# Reading a nanobody interface on a DUF1285 protein

The surface this nanobody covered centred on a helix with a mix of aromatic, aliphatic and charged side chains, bordered by loops and short stretches of strand. It belonged to a DUF1285 domain-containing protein from Gammaproteobacteria. Both the structures and the effects on binding came from computer prediction, and none was measured.

Target sequence: MTDKLDTLAGALPAGKGKAEADWNPPLSGHLDMCIGRDGNWFYQGEPMVREVLVKLFAGILRLEQGCYYLVTPVEKYSITVDGLPFVSRQLEVRDPGPHQQVVVTSNVGDVVVLGSEHPLCFRPAGNAEAVPCIHVRDGLYMLLQRSHFYQLAEMALEQSGDSDSIPGILSCGMLFALHV

Starting nanobody: QVQLVESGGGSVQAGGSLRLSCAASGQTPYFFLMGWFRQAPGKEREGVAALLIFGGRTYYADSVKGRFTVSLDNAKNTVYLQMNSLKPEDTALYYCAARDGLSRRFLDSETYSYWGQGTQVTVSA

Folding the sequences together gives this model.
């Protein structure tokens, strides 16, 4: 934990760690901050282990023209993201059956329901050509971990009866493919 | 780029055993199934055994059920085919295959997208 990170955190409005669309300060520089493929955050090569701070910074993350930024009312810093910025940590299926909802929680506390606003799709990430991911907000995606993806695949098999073709998993009345 | 590399083929007398290995390397997608297929001279390729990567479920052709066992080493991304009580009719080129699509056609070669080069198994009378 460094003075720079504490200063940046202190510049955020109280009670809200979420970037506002109106915040458009000029680029202030680059932070030596990296979000790794497993969703762990590093500052100057050291793990950021305070979850409250990580969640705060995740809330001000913005993607612009292929580059990731932390944005406050007065400062904007580019950072490095190796793959996708978020990773799934919890997956729950509510009301299994034709009206089910797939609820996914990210490693930084985002809770989304698979559906039209948070679709499951396959995107490039780092060196991988296509990985399963879920849209969180504003072009930011979370990686659906293998265990969670396979949990959905197992459910899709169980719910398909004896059908030869298993087109995907249902959530919020929409069908999402589990393949590219 | 995904690569599937088979090993463990060879010659054995009827009643013997062999264990085939298939290692997956490269930028592997989230495979749903890995399986084994075989092709004898003058015959069409046929499914032998398949394993769901999740849940541990396995599927076998009737001709090998009870004699062959497919298994997975998650740590090494390696699938094995243990072949016991081998018969001359098991002589074939054995292929490892994988797919990232979900289908109940577990032993249908048309549903698999990733293939190895094959390893020869020869069973003498």
């Amino acid at each position: 934990m460094t003075d720079k990170l504490d200063t940046l955190a202190g510049a955020l409005p109280a009670g809200k760690g979420k970037a506002e669309a109106d915040w458009n300060p000029p680029l202030s520089g680059h932070l030596d901050m990296c979000i790794g493929r497993d969703g762990n955050w590093f500052y100057q090569g050291e793990p950021m282990v305070r979850e409250v701070l990580v969640k705060l910074f995740a809330g001000i993350l913005r993607l612009e023209q292929g580059c990731y930024y932390l944005v406050t009312p007065v400062e904007k810093y580019s950072i490095t993201v190796d793959g996708l910025p978020f990773v799934s940590r919890q997956l729950e299926v509510r009301d299994p059956g034709p009206h089910q909802q797939v609820v996914v929680t990210s490693n930084v506390g985002d809770v989304v329901v698979l559906g039209s606003e948070h679709p499951l799709c396959f995107r490039p990430a780092g060196n991988a050509e296509a990985v399963p991911c879920i849209h969180v907000r504003d072009g930011l995606y979370m990686l659906l971990q293998r265990s969670h993806f396979y949990q959905l695949a197992e459910m899709a098999l169980e719910q398909s009866g004896d059908s030869d073709s298993i087109p995907g998993i249902l959530s919020c009345g929409m069908l999402f493919a589990l393949h590219v | 780029q995904v690569q599937l590399v088979e090993s463990g083929g060879g010659s054995v007398q009827a009643g013997g055993s062999l264990r085939l290995s298939c290692a997956a390397s490269g930028q592997t997608p989230y495979f749903f199934l890995m399986g084994w297929f075989r092709q004898a001279p003058g015959k069409e390729r046929e499914g032998v055994a398949a394993l769901l990567i999740f849940g541990g479920r396995t599927y076998y052709a009737d001709s090998v059920k009870g004699r062959f066992t497919v298994s997975l080493d998650n740590a090494k991304n390696t699938v094995y085919l243990q072949m016991n009580s081998l018969k001359p009719e098991d002589t074939a080129l054995y292929y490892c295959a994988a797919r990232d699509g979900l289908s109940r056609r577990f032993l249908d070669s048309e549903t698999y997208s990733y293939w190895g080069q094959g390893t020869q198994v020869t069973v003498s009378a």

Residues are numbered sequentially along each chain, without an antibody numbering scheme. Each mutant was made from the best design so far, the current lead, and compared with it. The starting nanobody held that role first.

## CDR3 at the end of the helix

The first change was Arg104Lys. In CDR3, Arg104 lay along the target's Leu157, Asp162 and Ser163, hydrogen-bonding to Ser160 and to the backbone of Leu157, Gly161, Ser163 and Asp164. The mutant was predicted to leave binding about the same and was not kept. Lysine preserved the bonds to Ser160, Gly161 and Asp164 and still rested against Leu157. A long side chain with a positive tip seemed sufficient here, where a helix ends and exposes carbonyl oxygens.

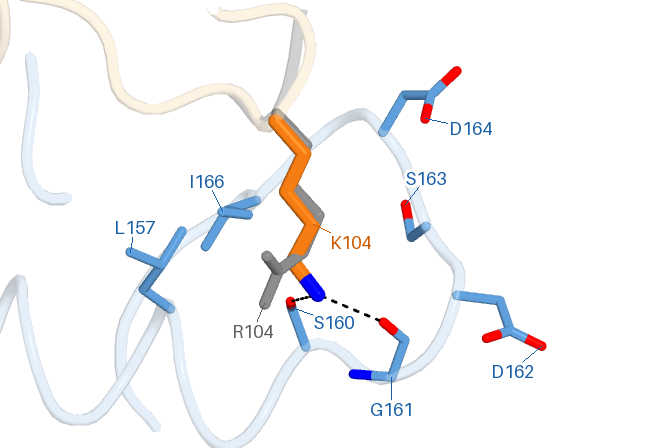
Arg104Lys, with the old side chain in gray, the new one in orange and target residues in blue, including Leu157, Ser160, Gly161 and Asp164. These views use one predicted model apiece and draw its polar contacts as dashes; only those that persist from model to model count as bonds in the text.

Arg104Leu put a hydrophobic residue in place of the same arginine and its bonds around the helix end. This was predicted to impair binding. Leucine touched only the target's Asp162 and Ser163, with no hydrogen bonds, and the neighbouring binder residue Leu102 traded Ala153 and Ile166 for Pro167. Taken with the lysine result, this suggested that the site needed reach and a hydrogen-bond donor.

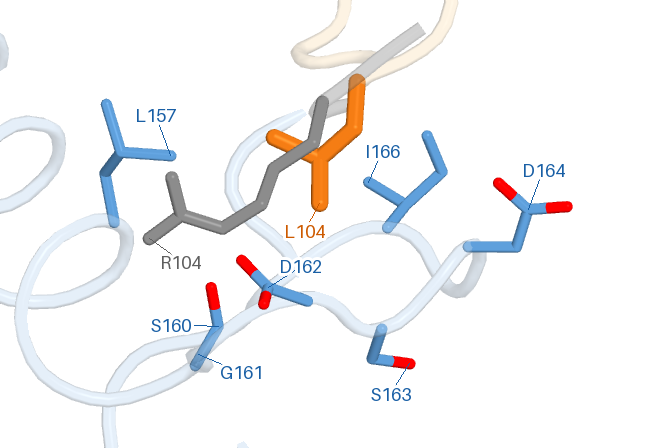
Arg104Leu beside the target's Leu157 and the stretch from Ser160 to Asp164.

## Along the face of the helix

Ile53Ala trimmed a CDR2 side chain that leaned on the target's Tyr150. Predicted binding hardly moved, and the current lead stayed. Alanine still reached the tyrosine, so the rest of the isoleucine probably contributed little.

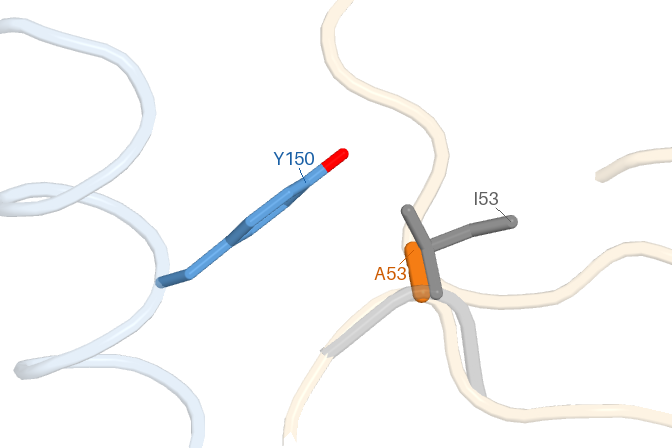
Ile53Ala next to the target's Tyr150.

In CDR1, Phe31Asp replaced a residue whose link to the target was a hydrogen bond from its backbone to Tyr150. The change was predicted to impair binding. That bond survived, while the binder's Tyr30 lost its bond to the Leu144 backbone and its Arg57 gained a salt bridge with Glu154. These shifts gave no clear explanation. The ring may have supported the loop's shape, or a negative charge may have been unwelcome near an acidic target surface.

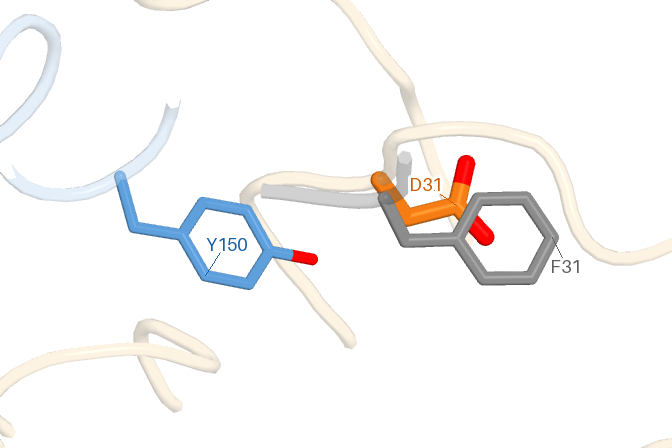
Phe31Asp and the target's Tyr150.

Leu102Val shortened a CDR3 residue nestled among the target's Ala153, Leu157 and Ile166. The model predicted that this too would impair binding. Valine kept only Ile166, and the binder's Arg105 came away from Asp164. With one carbon fewer and a branch close to the backbone, valine was probably too short to reach the helix across this hydrophobic patch.

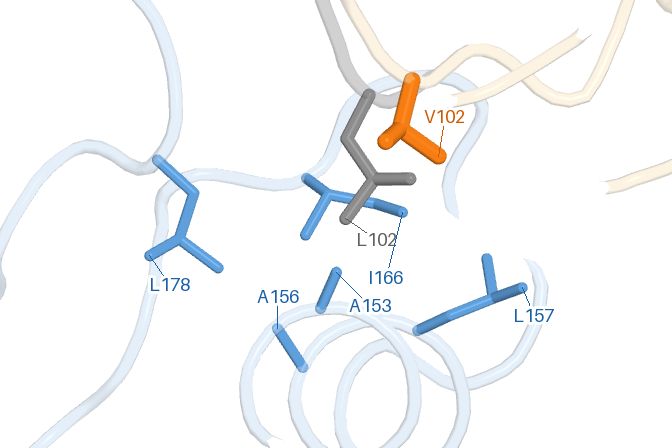
Leu102Val among the target's Ala153, Ala156, Leu157, Ile166 and Leu178.

Thr28Trp brought a large ring to a CDR1 position that held the target's Arg146 through a backbone hydrogen bond. No real difference in binding was predicted, and the change was dropped. Tryptophan kept the bond and lay against the arginine, while the binder's Tyr30 gained Val131 and lost its bond to Leu144. The position apparently had room for bulk without rewarding it.

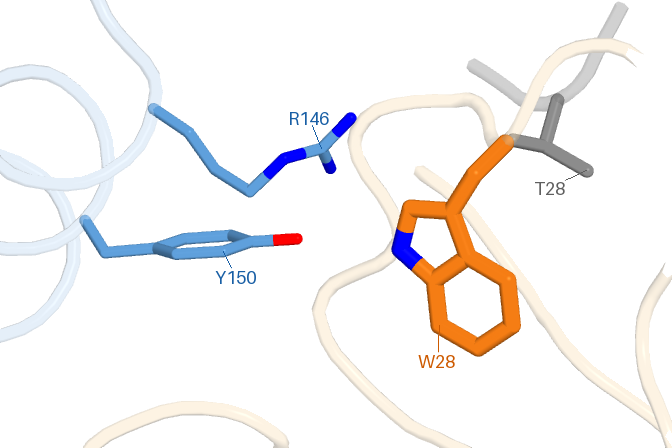
Thr28Trp near the target's Arg146 and Tyr150.

Phe54Lys exchanged a CDR2 ring that sat across the target's Tyr150, Ala153 and Glu154 for a flexible, charged chain. It was predicted to impair binding severely. The model could not place this mutant on the target with confidence, so there were no contacts to interpret. Any attraction to Glu154 presumably fell well short of replacing the ring's hydrophobic fit.

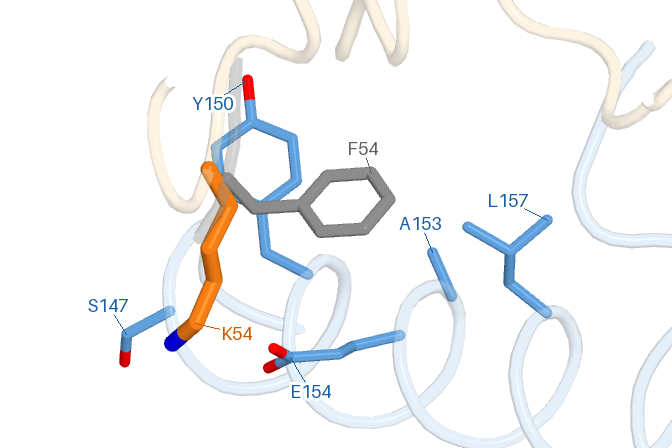
Phe54Lys with the target's Ser147, Tyr150, Ala153, Glu154 and Leu157.

Phe54Tyr added just a hydroxyl to that ring on Tyr150, Ala153 and Glu154. It was also predicted to impair binding by a large margin. Tyrosine kept Tyr150 and Glu154 but lost Ala153, and the binder's Tyr30 gave up its bond to Leu144. Both replacements put a polar tip on the side chain, which suggested a snug, nonpolar site where being aromatic was not enough.

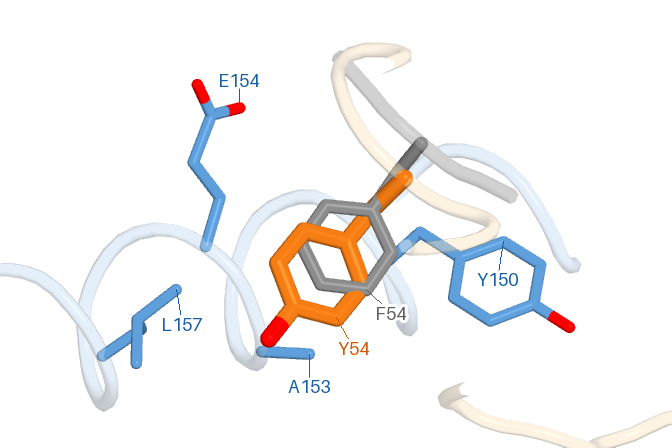
Phe54Tyr against the target's Tyr150, Ala153, Glu154 and Leu157.

## The rim of the site

Gln27Met altered a CDR1 residue that only brushed the target's loop at Asn127, Ala128 and Glu129. The prediction was that it would impair binding. Methionine found no lasting contact, although other binder residues picked some up, including Pro29 with Tyr150 and Arg57 with Glu154. The contacts did not explain the loss, though a polar residue may simply have suited this exposed edge better.

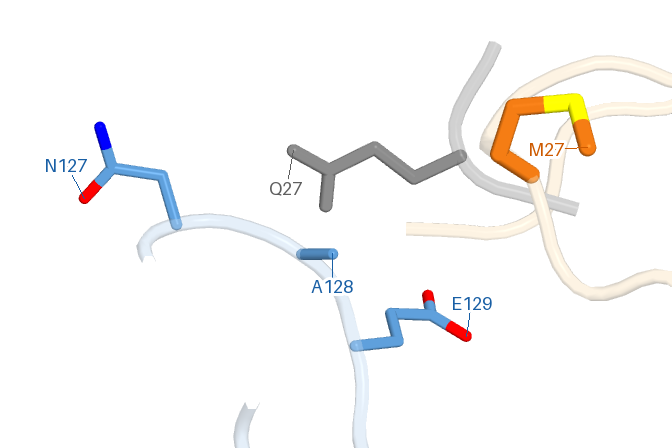
Gln27Met near the target's Asn127, Ala128 and Glu129.

Asp100Arg reversed the charge of a CDR3 residue that grazed the target's Leu178 and His179. This mutant was predicted to improve binding and became the current lead. Arginine formed a salt bridge with the target's Glu129 and a hydrogen bond to the Ala130 backbone. The binder's Pro29 and Tyr114 also closed on Glu129, the tyrosine with a hydrogen bond. A long, positive side chain seemed to have drawn this acidic loop into the interface.

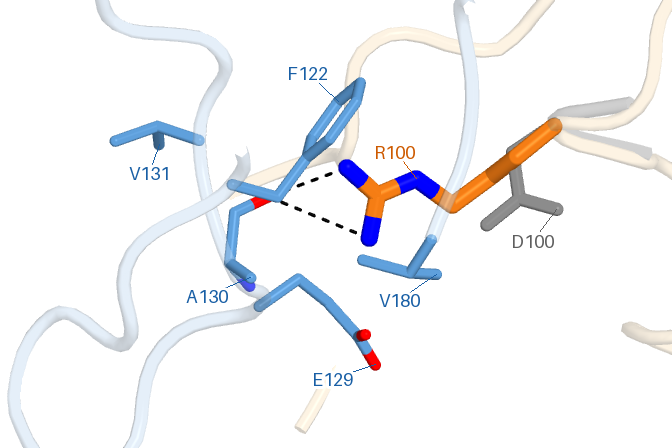
Asp100Arg with the target's Phe122, Glu129, Ala130, Val131 and Val180.

Next came Thr28Ile, at a threonine that now bonded to the target's Arg146 through both backbone and side chain. Binding was predicted to be essentially unchanged, so threonine stayed. Isoleucine lacked the hydroxyl but retained the backbone bond. As with tryptophan, the main chain appeared to do the useful work at this position.

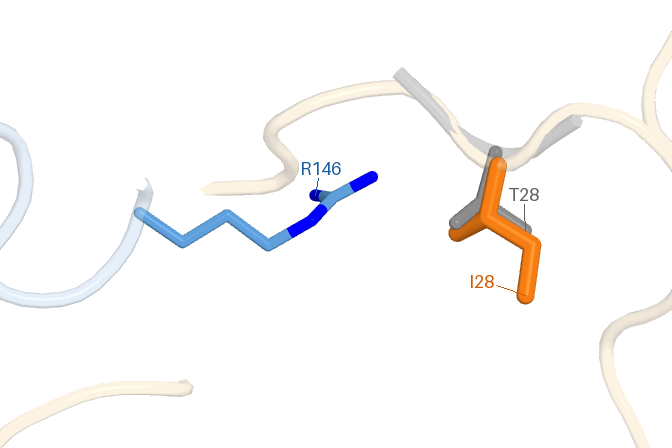
Thr28Ile beside the target's Arg146.

Gly101Ser added a small side chain in CDR3, where glycine had only skimmed the target's His179. It was predicted to improve binding and was carried forward with Arg100. Serine itself came only loosely against Ile166 and His179. Its neighbour Leu102, however, moved from the target's Ile166 to Pro167 and Leu178, while Ser103 and Arg104 lost bonds to the backbone of Asp164 and Ser163, respectively. The gain was probably indirect, with serine restricting a flexible loop and reseating the leucine.

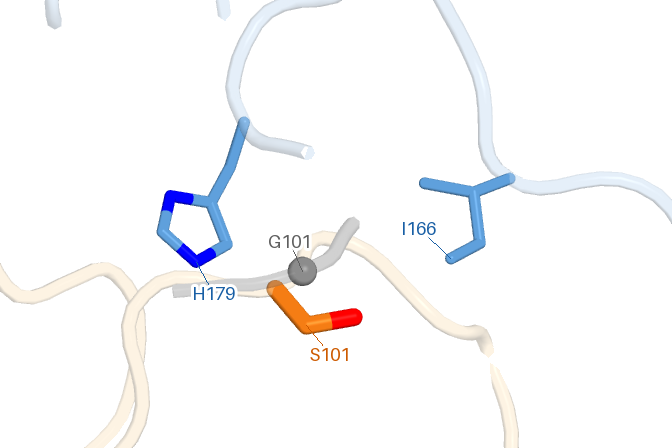
Gly101Ser near the target's Ile166 and His179.

## Charge and packing across the three loops

Phe32Leu + Gly55Lys changed CDR1 and CDR2 together. Phe32 had contacted the target's Phe149, Tyr150, Ala153 and Leu178, whereas Gly55 lay at the fringe of Glu154. The pair was predicted to improve binding, and both changes joined the current lead. Lys55 made salt bridges with the target's Glu154 and Glu158, and Leu32 kept only Phe149 and Tyr150. The binder's Phe54 and Leu102 drew away from Leu157, and Leu102 also left Leu178. Pairing with the helix's glutamates was a plausible source of the gain, but neither change was tested alone, so the credit could not be assigned.

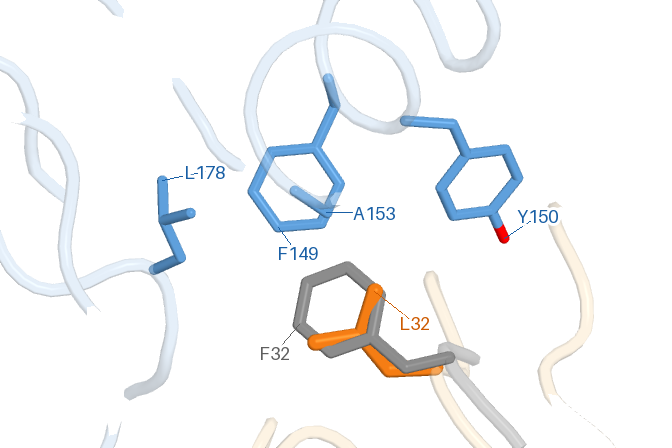
Phe32Leu, from the Phe32Leu + Gly55Lys mutant, with the target's Phe149, Tyr150, Ala153 and Leu178.

Arg100Asp put the original residue back in place of the arginine bonded to the target's Glu129 and Ala130. In this background it was predicted to impair binding sharply. Aspartate returned to a faint contact with Leu178 and His179, and the binder's Pro29 lost Glu129. Some earlier CDR3 contacts reappeared, such as Leu102 with Ile166, but evidently did not compensate. The reversal supported the idea that Arg100's hold on the acidic loop mattered, even with the later changes present.

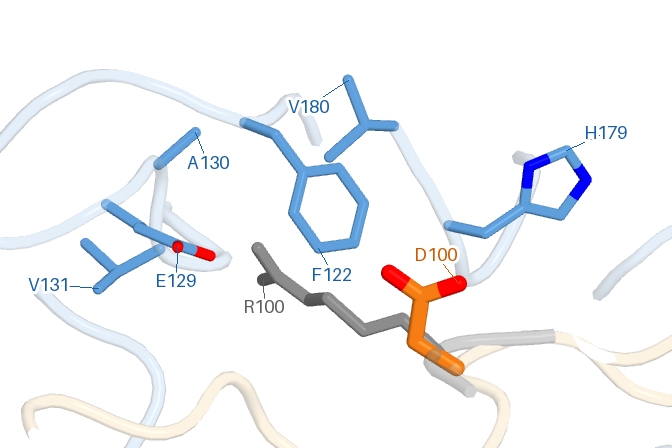
Arg100Asp with the target's Glu129, Ala130, His179 and Val180.

## CDR1 and CDR2 around Tyr150

Pro29Asp replaced a CDR1 proline that rested on the target's Glu129 and bonded to Arg146 through its backbone. Its predicted effect on binding was negligible, and it was not adopted. The aspartate's backbone bonded to Tyr150 instead. The binder's Thr28 lost its bond to Arg146, while Gln27 gained one to the Glu129 backbone. The loop seemed able to swap one set of contacts for another of similar value.

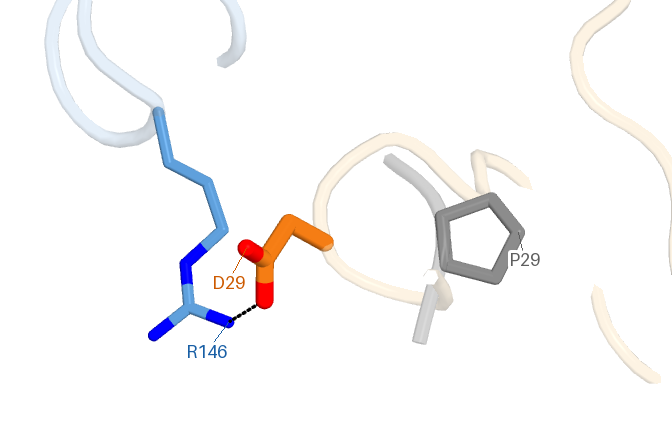
Pro29Asp near the target's Arg146, with the old binder laid onto the new pose.

Ile53Leu moved the branch point of the CDR2 side chain touching the target's Tyr150. This was predicted neither to improve nor to impair binding appreciably, and isoleucine stayed. Leucine kept the tyrosine contact, and a few others appeared, including the binder's Phe54 with Leu157. Like alanine earlier, it suggested that the exact shape of this nonpolar residue mattered little.

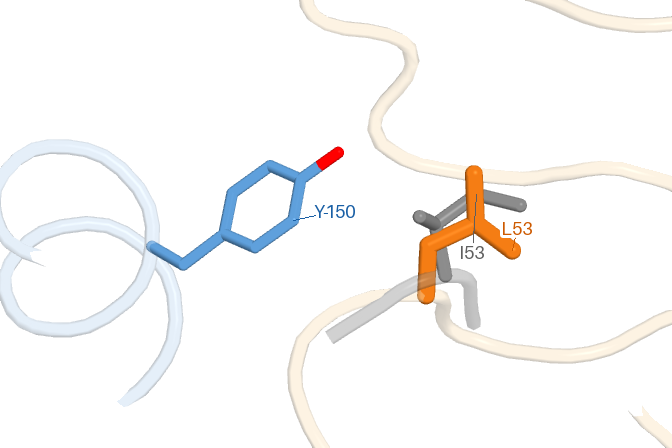
Ile53Leu next to the target's Tyr150.

## What this target wants from a binder

The best design carried Phe32Leu + Gly55Lys + Asp100Arg + Gly101Ser. It was predicted to bind far better than the starting nanobody, with a confidently modelled interface.

Final nanobody: QVQLVESGGGSVQAGGSLRLSCAASGQTPYFLLMGWFRQAPGKEREGVAALLIFKGRTYYADSVKGRFTVSLDNAKNTVYLQMNSLKPEDTALYYCAARRSLSRRFLDSETYSYWGQGTQVTVSA

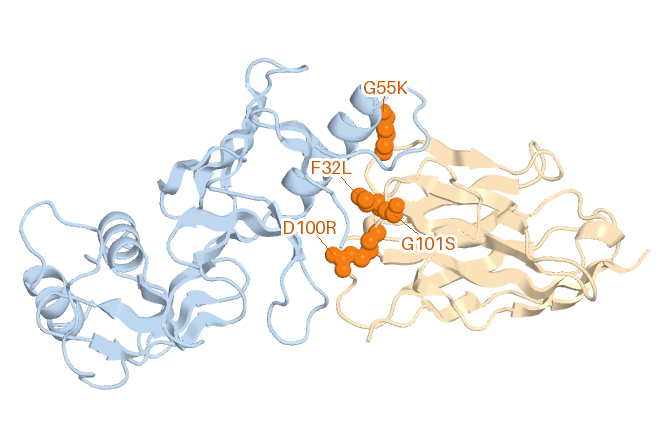
The whole final complex, with the target in pale blue, the binder in pale orange and the side chains that differ from the start as orange spheres.

The predictions favored a nonpolar centre on the target's helix around Phe149, Tyr150 and Ala153. On the binder, that meant phenylalanine at 54 and the reach of leucine at 102. Tyr30 also made broad contact near the start of the helix, but it was never varied.

Around that centre they favored long, positive side chains: arginine at 100 for the target's Glu129, and arginine or lysine at 104 for the helix end. Lysine at 55 faced Glu154 and Glu158, though its benefit was predicted only together with Leu32. Serine was preferred to glycine at 101, perhaps for the shape of the loop.

Binder positions 28, 29 and 53 tolerated the replacements tried without a predicted gain. The predictions argued most strongly against a polar tip at 54 and aspartate at 100, and also against leucine at 104, valine at 102, aspartate at 31 and methionine at 27.